# Substitutions in a nanobody modelled against a HipA domain protein

The target is a bacterial HipA N-terminal subdomain 1 domain-containing protein.

Target sequence: MGRIANVYYQGRLAGELEEVSNVEYTFAYSESYLIDGVPISFLLPLRQEPYTSEELLPFFDNLVSEGWLQKMQSQYQNIDEHDRFGLLVSNGKDLVGAVTVEPREAEDGTEE

Starting nanobody, numbered sequentially rather than by an antibody scheme: EVQLVESGGGLVQAGGSLRLSCVASGITIRDYVMAWYRQPPGNERDWVATIVRRRIIYADSVKGRFTVSRDNAKNTLYLQMNSLEPEDTATYYCWDHRSKIWGQGTLVTVSS

Co-folded model of the target and the binder:
Amino acid sequence: MGRIANVYYQGRLAGELEEVSNVEYTFAYSESYLIDGVPISFLLPLRQEPYTSEELLPFFDNLVSEGWLQKMQSQYQNIDEHDRFGLLVSNGKDLVGAVTVEPREAEDGTEE
Amino acid sequence: EVQLVESGGGLVQAGGSLRLSCVASGITIRDYVMAWYRQPPGNERDWVATIVRRRIIYADSVKGRFTVSRDNAKNTLYLQMNSLEPEDTATYYCWDHRSKIWGQGTLVTVSS
Repeated sequence: MGRIANVYYQGRLAGELEEVSNVEYTFAYSESYLIDGVPISFLLPLRQEPYTSEELLPFFDNLVSEGWLQKMQSQYQNIDEHDRFGLLVSNGKDLVGAVTVEPREAEDGTEE
Repeated sequence: EVQLVESGGGLVQAGGSLRLSCVASGITIRDYVMAWYRQPPGNERDWVATIVRRRIIYADSVKGRFTVSRDNAKNTLYLQMNSLEPEDTATYYCWDHRSKIWGQGTLVTVSS
């Protein structure tokens, strides 16, 4: 089951980040943000097409603390330090810079 | 080995409809990120739509006219194209994010 998060830039919803699997990640800007927003990073120019990656996309991975913070957060929050997506969303309101990330319940086909 | 085979292309008059198929082998397409692209004659390949699990994101130029669906039992991705216009003339390709494999393409020609 995948995990999804809302991504905000300067408090405005910019898009969605999804862990589709442990080797499949996507980021897509929201349609409303594309009208008059600014790119959240020079690595992620505005476009309608989702960005895809085999690991957490580099911009978001750089927001995850390296070294001591990653280790402390995994030990304190009981999260595997290699779970970069989990570290990102668990600390999504305390990231450096203008970006914040909030977890969202993913829509899936498990209702039966 | 992953293979993607597109079919269903042909000549159609403006306003008509076509349904393209992309049959996958070597992977199970369920829940994976896949996309449709098209390459107009003499132009660069353009993004058409991406399916992420059950969400589908469309380029503005096709929104409302094209529909993507996935048949897991047949391991097939579909592109239903309605209200076709001459600018939809292109070779259509499916793409699989995990394997980074393109299909060989199917030509769609829309006459006025």

All structures and binding outcomes described here are computed predictions, not measurements.

## 1. Position 32

Changing tyrosine 32 to glutamate in the binder's CDR1 is predicted to be neutral. Tyr32 only grazes target Glu24, and Glu32 brings a second negative charge near it. Any repulsion seems tolerable at such a marginal contact. The starting design remains the running best.

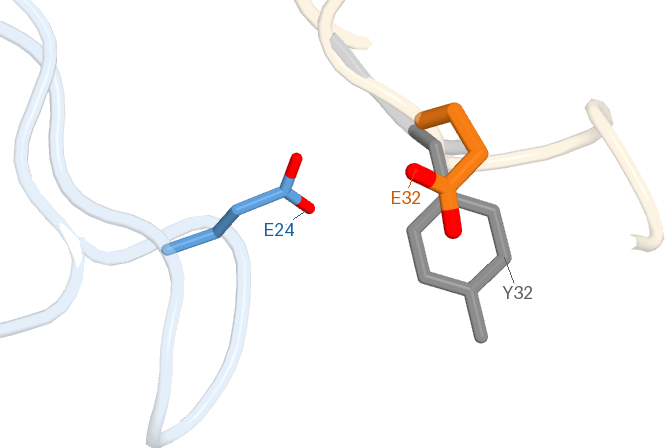
Tyrosine 32 to glutamate near target Glu24, with the old side chain gray, the new one orange and target residues blue. The close-ups each come from a single predicted structure, whose polar contacts are dashed; the text follows the consensus of the predictions, so the two can differ.

## 2. Position 97

With histidine 97 to aspartate, in CDR3, predicted affinity falls. His97 hydrogen-bonds to target Glu24, Thr52 and the Ser53 backbone, and rests against those residues. The variant has no reliable placement on the target, plausibly because aspartate sets a negative charge against Glu24. The binder keeps His97.

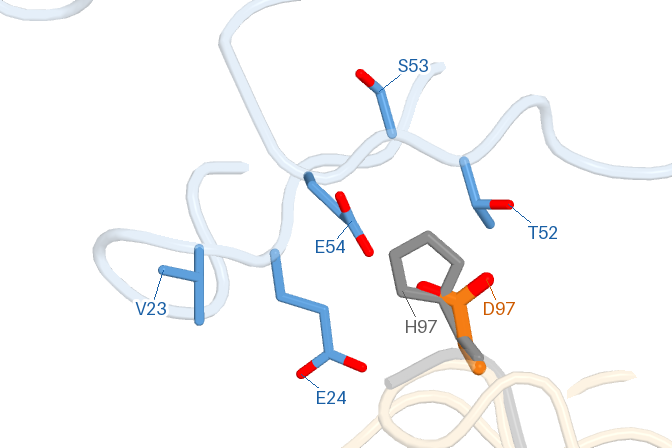
Histidine 97 to aspartate, overlaid on the earlier pose, with target Glu24, Thr52 and Ser53.

## 3. Position 55

The CDR2 variant arginine 55 to tyrosine is predicted to bind worse. Arg55 forms a salt bridge with Glu16 on a target strand. Tyrosine cannot supply the positive charge, which may be why no dependable complex emerges. Arginine stays.

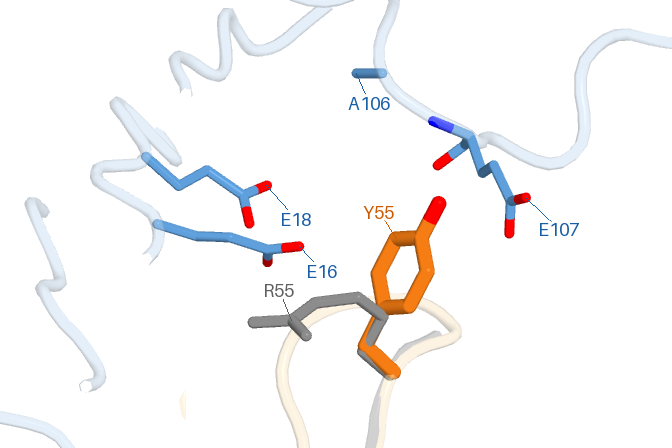
Arginine 55 to tyrosine, overlaid on the earlier pose, with target Glu16 and Glu18.

## 4. Position 100

Computed binding goes down with lysine 100 to methionine, in CDR3. Lys100 pairs with Glu54 in a target loop. Methionine is similarly long and flexible but uncharged, and the variant's binding position is uncertain. Charge therefore seems to matter here in the starting design, which remains the running best.

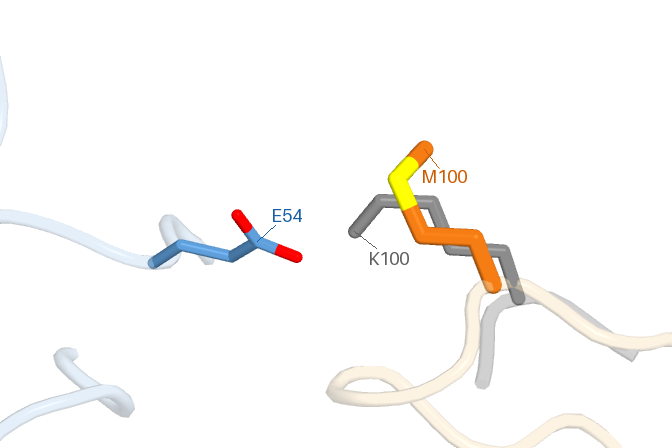
Lysine 100 to methionine, with target Glu54.

## 5. Position 52

Substituting valine 52 to isoleucine in CDR2 is predicted to be beneficial. Val52 lies against target Thr26, and Ile52 keeps that contact while also reaching target Pro50. The extra carbon probably buries a little more nonpolar surface. This variant becomes the running best.

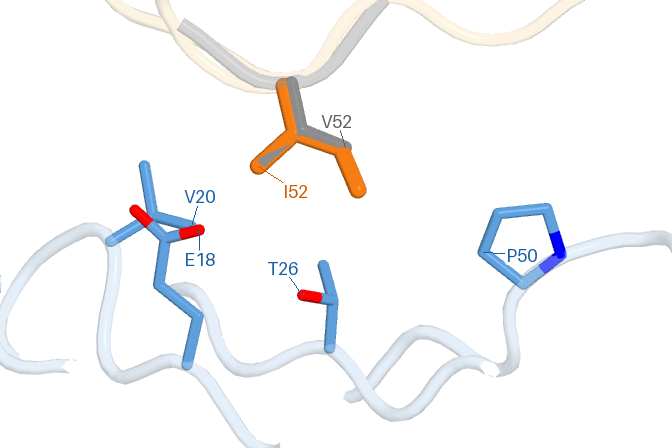
Valine 52 to isoleucine, with target Glu18, Val20, Thr26 and Pro50.

## 6. Positions 57 and 100

Combining isoleucine 57 to asparagine in CDR2 with lysine 100 to arginine gives a variant that is inferior by the score. Asn57 still touches target Pro50, and Arg100 preserves the salt bridge to target Glu54, so the contacts do not explain the drop. A polar amide may suit the proline ring less well than isoleucine does, but the two effects cannot be separated. Neither substitution is kept.

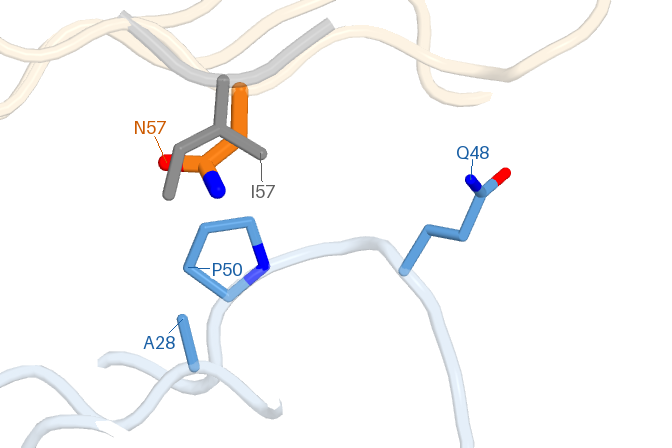
Isoleucine 57 to asparagine, with target Ala28, Gln48 and Pro50.

## 7. Positions 57 and 97

Predicted affinity rises when isoleucine 57 to phenylalanine is paired with histidine 97 to asparagine. Phe57 covers target Ala28 as well as Pro50, a nonpolar patch suited to a broad ring. Asn97 hydrogen-bonds to target Glu24 and Thr52 but gives up histidine's contacts with Ser53, and binder Val33 loses its backbone hydrogen bond to Glu24. The wider nonpolar contact could outweigh these losses, though neither substitution can be credited alone. Both are carried forward.

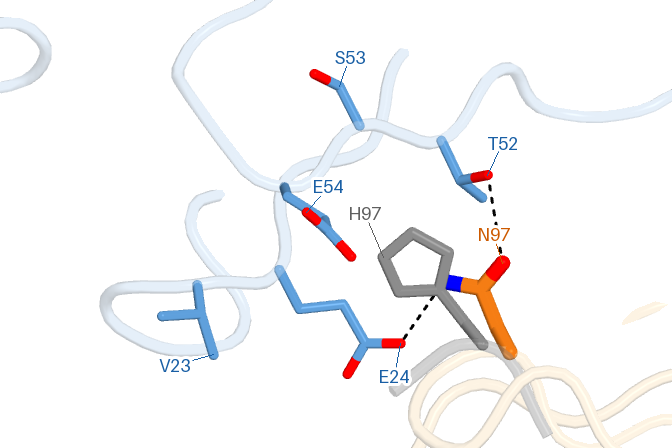
Histidine 97 to asparagine, with target Glu24, Thr52 and Ser53.

## 8. Position 32

Tyrosine 32 to histidine yields a variant predicted to bind better. Like tyrosine, histidine only brushes target Glu24, so its own contacts offer no explanation. Elsewhere, the backbones of binder Val33 and Arg98 now hydrogen-bond to Glu24, and binder Lys100 settles against target Glu54. The effect may be indirect, through how CDR1 and CDR3 sit. His32 joins the running best.

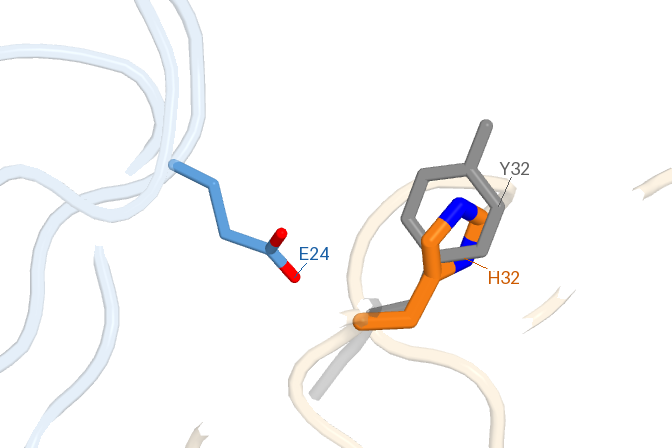
Tyrosine 32 to histidine, with target Glu24.

## 9. Positions 52 and 53

With isoleucine 52 to threonine and arginine 53 to glycine, both in CDR2, computed binding goes up. Ile52's contacts with target Thr26 and Pro50 disappear, as do Arg53's salt bridge to target Glu18 and its contact with Val20. Instead, binder Thr52 and the backbones of Gly53 and Arg54 hydrogen-bond to Glu18. Arg54 also gains contact with target Ile4 and a hydrogen bond to the target's Gly2 backbone.

The smaller residues may let the loop close around the Glu18 carboxylate, which would repay the lost salt bridge. The pair enters the running best together.

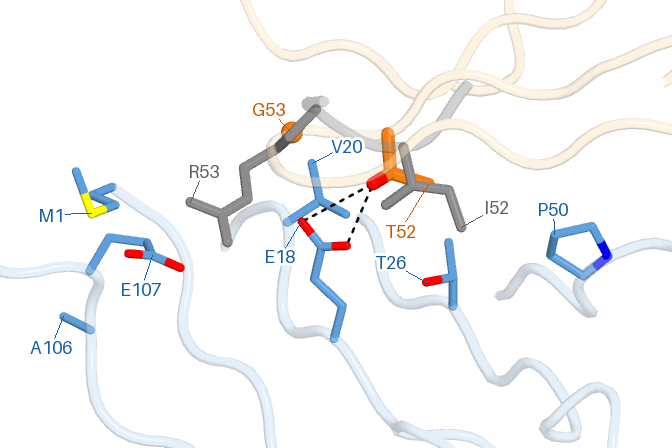
Isoleucine 52 to threonine and arginine 53 to glycine, with target Glu18, Val20, Thr26 and Pro50.

## 10. Position 55

In this background, arginine 55 to tyrosine is predicted to be strongly deleterious. Arg55 now lies along target Ile4 and Glu16 and forms its salt bridge with the latter, despite the nearby positive charge of target Arg104. Tyrosine again leaves the binder without a credible placement, suggesting that a rigid, neutral ring cannot replace this long, charged side chain. Arg55 is retained.

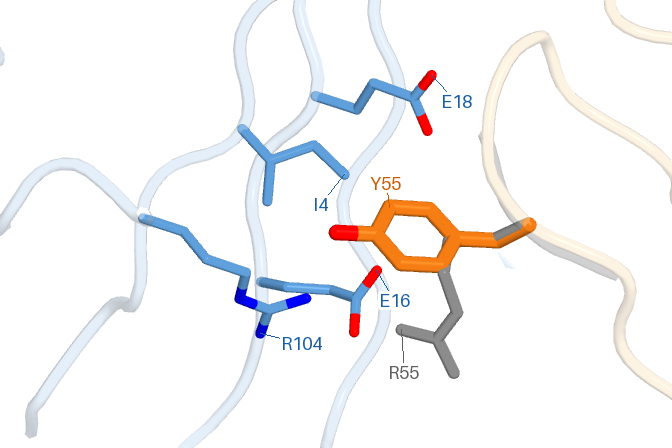
Arginine 55 to tyrosine, overlaid on the earlier pose, with target Ile4, Glu16, Glu18 and Arg104.

## 11. Position 52

Predicted affinity falls with threonine 52 to valine. The residues are nearly the same shape, but valine has a methyl in place of the hydroxyl. It touches target Thr26 and cannot hydrogen-bond to target Glu18. Binder Gly53 also loses its bond to Glu18, and Arg54 loses its bond to target Gly2 and its contact with Ile4. The hydroxyl thus appears to organize its neighbours in the loop, and threonine stays.

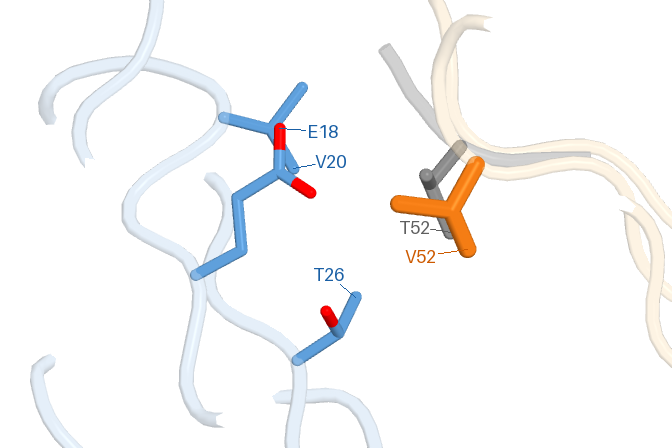
Threonine 52 to valine, with target Glu18, Val20 and Thr26.

## 12. Positions 31 and 59

Aspartate 31 to glycine in CDR1, together with alanine 59 to glycine in CDR2, leaves computed binding about level. Before and after, binder position 31 only skims target Val20 and Glu24, and position 59 only skims target Gln48. These side chains probably contribute little. The running best is unchanged.

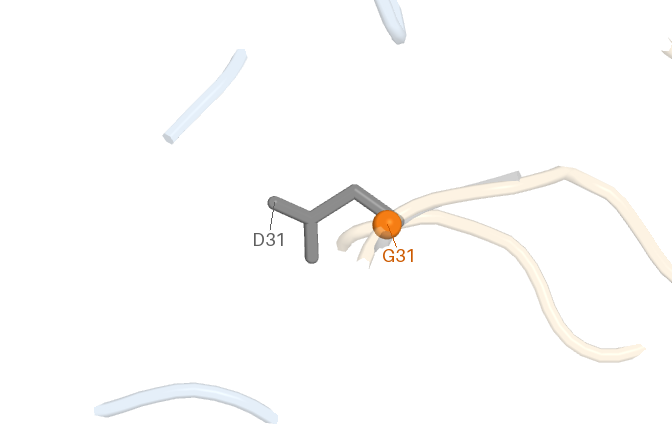
Aspartate 31 to glycine, with no target residue close enough to draw.

## 13. Position 97

Reverting asparagine 97 to histidine is predicted to be neutral. Histidine keeps the hydrogen bond to target Glu24, loses the one to target Thr52, and lies against target Thr52, Ser53 and Glu54. Binder Thr52 gains contact with target Thr26, and binder Lys100 forms a salt bridge with Glu54, all without net benefit. The tie hints that Phe57 drove the gain in variant 7, although the background has since changed. Asn97 remains.

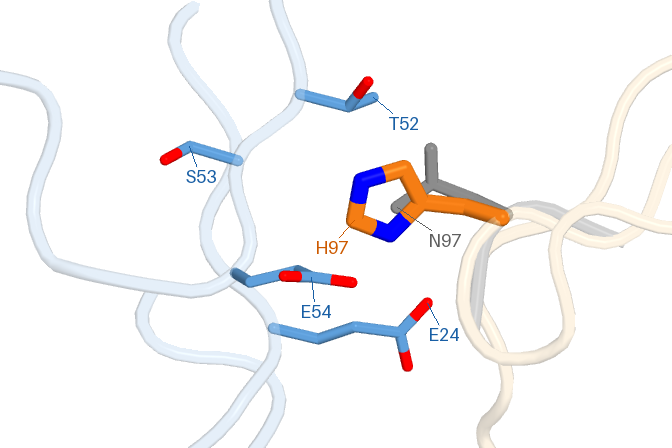
Asparagine 97 to histidine, with target Glu24, Thr52, Ser53 and Glu54.

## 14. Position 55

The conservative substitution arginine 55 to lysine is predicted to bind worse. Lysine keeps the salt bridge to target Glu16 but loses arginine's close fit against Ile4 and Glu16, and binder Phe57 also loses contact with Glu16. New contacts, from binder Thr52 to target Thr26 and binder Arg54 to target Glu18, do not compensate. Arginine's reach and flat guanidinium group seem to matter along with its charge, and it is kept.

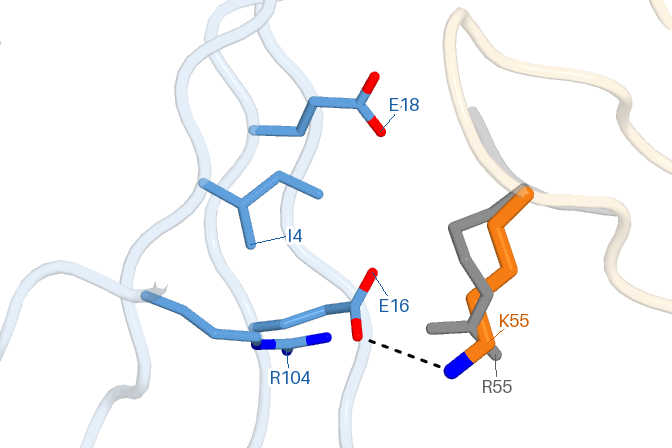
Arginine 55 to lysine, with target Ile4, Glu16, Glu18 and Arg104.

## 15. Position 52

Computed binding goes down sharply with threonine 52 to tyrosine. Threonine's hydrogen bond to target Glu18 gives way to a complex that cannot be modelled reliably. Tyrosine also has a hydroxyl, but carries it at the far end of a ring that is probably too bulky for a site that has accommodated valine, isoleucine and threonine. The variant is dropped.

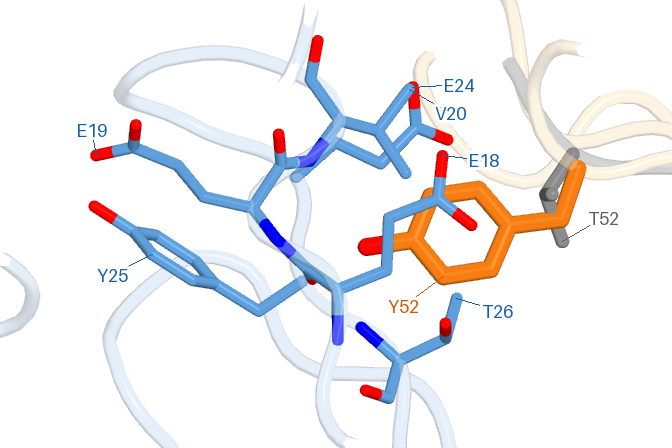
Threonine 52 to tyrosine, overlaid on the earlier pose, with target Glu18, Val20, Glu24 and Thr26.

## 16. Positions 50 and 97

The variant carrying threonine 50 to proline in CDR2 and asparagine 97 to aspartate is far inferior by the score. Binder Thr50 had rested on target Pro50, and Asn97 had hydrogen-bonded to target Glu24 and Thr52. No trustworthy arrangement is found for the variant. Aspartate may repel Glu24, as suspected in variant 2, and proline may distort the binder's backbone, but their shares are unknown. Both are discarded.

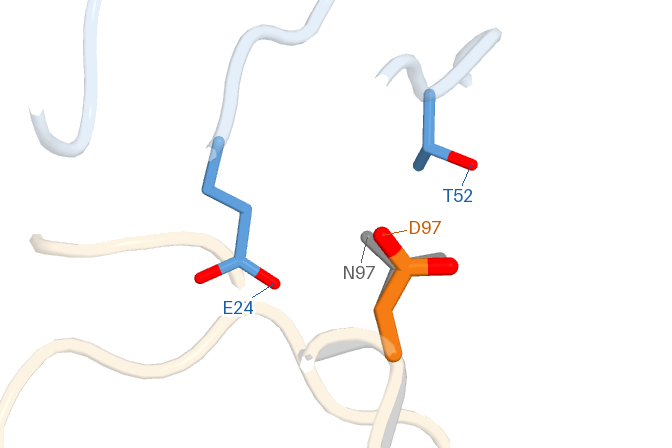
Asparagine 97 to aspartate, overlaid on the earlier pose, with target Glu24 and Thr52.

## 17. Positions 54 and 97

Predicted affinity holds roughly steady with arginine 54 to glutamine in CDR2 and asparagine 97 to serine. Gln54 preserves the hydrogen bond to the target's Gly2 backbone, the contact with Ile4 and its own backbone bond to Glu18, so charge seems dispensable here. Ser97 bonds to target Thr52 but no longer to Glu24. Meanwhile binder Thr52 touches target Thr26 and binder Lys100 pairs with target Glu54, so small gains and losses may cancel. The running best stands.

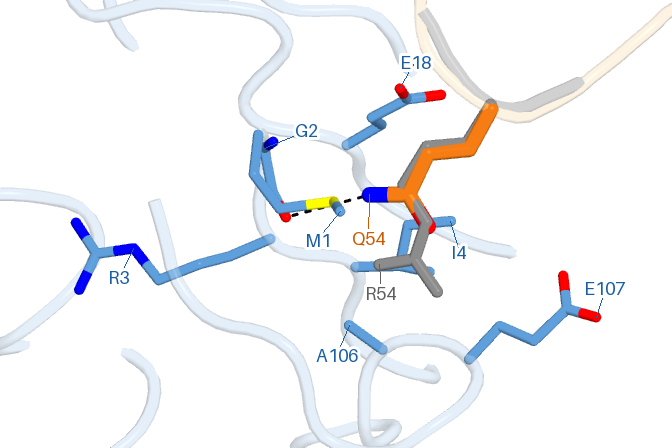
Arginine 54 to glutamine, with target Gly2, Ile4 and Glu18.

## 18. Position 58

Tyrosine 58 to histidine, in CDR2, is predicted to bind about as well as the running best. Either ring makes only glancing contact with target Gln48, which probably leaves little to gain or lose. Tyr58 is retained.

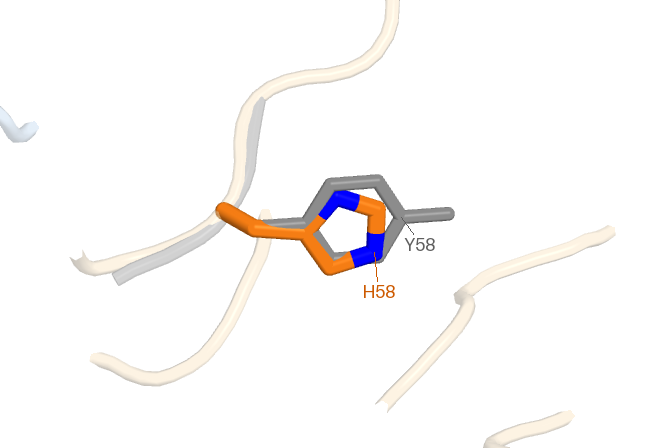
Tyrosine 58 to histidine, with no target residue close enough to draw.

## The final design and what the target favors

The best design overall is variant 9, which differs from the start by His32, Thr52, Gly53, Phe57 and Asn97. It is predicted to bind far better than the starting nanobody, with moderate confidence in the modelled interface.

Final sequence: EVQLVESGGGLVQAGGSLRLSCVASGITIRDHVMAWYRQPPGNERDWVATITGRRIFYADSVKGRFTVSRDNAKNTLYLQMNSLEPEDTATYYCWDNRSKIWGQGTLVTVSS

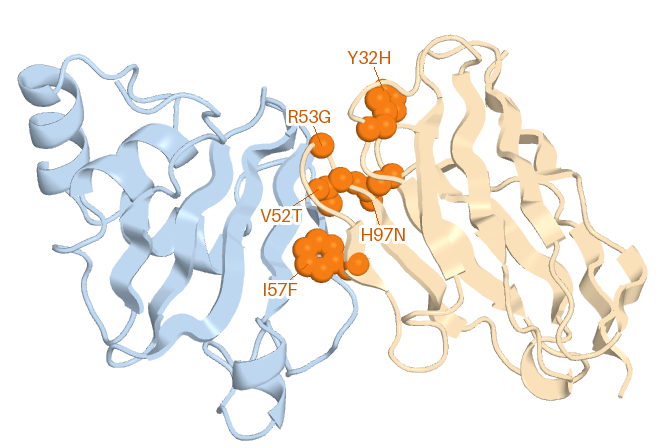
The final complex, with the target pale blue, the binder pale orange and side chains that differ from the start as orange spheres.

The predictions favor a binder that meets this target's glutamates with well-placed hydrogen-bond donors and positive charge, chiefly from CDR2. At target Glu18, they favor a small hydroxyl side chain at binder position 52, alongside Gly53 and backbone bonds from the loop. At target Glu16 and Ile4, Arg55 outperforms both lysine and tyrosine. Phe57 appears to suit the nonpolar patch at target Ala28 and Pro50.

Near target Glu24 and Thr52, binder position 97 suits an uncharged polar residue such as asparagine or histidine. Binder His32 seems to help indirectly. Lys100 is worth keeping, though its salt bridge to target Glu54 comes and goes and is absent from the final model. Binder positions 31, 58 and 59 appear tolerant, and position 54 accepts glutamine when paired with Ser97.

Other contacts persist from the start but are never tested: binder Val33 with target Val20, Glu24 and Thr26; framework Tyr37, Trp47 and Asp60 with the target loop from Gln48 to Pro50; and framework Lys63 with target Glu31.

The predictions argue against aspartate at binder position 97, a bulky ring or loss of the hydroxyl at 52, replacing Arg55, and removing the charge at 100. Asn57 and a proline at binder position 50 also warrant caution, though each is seen only alongside another substitution.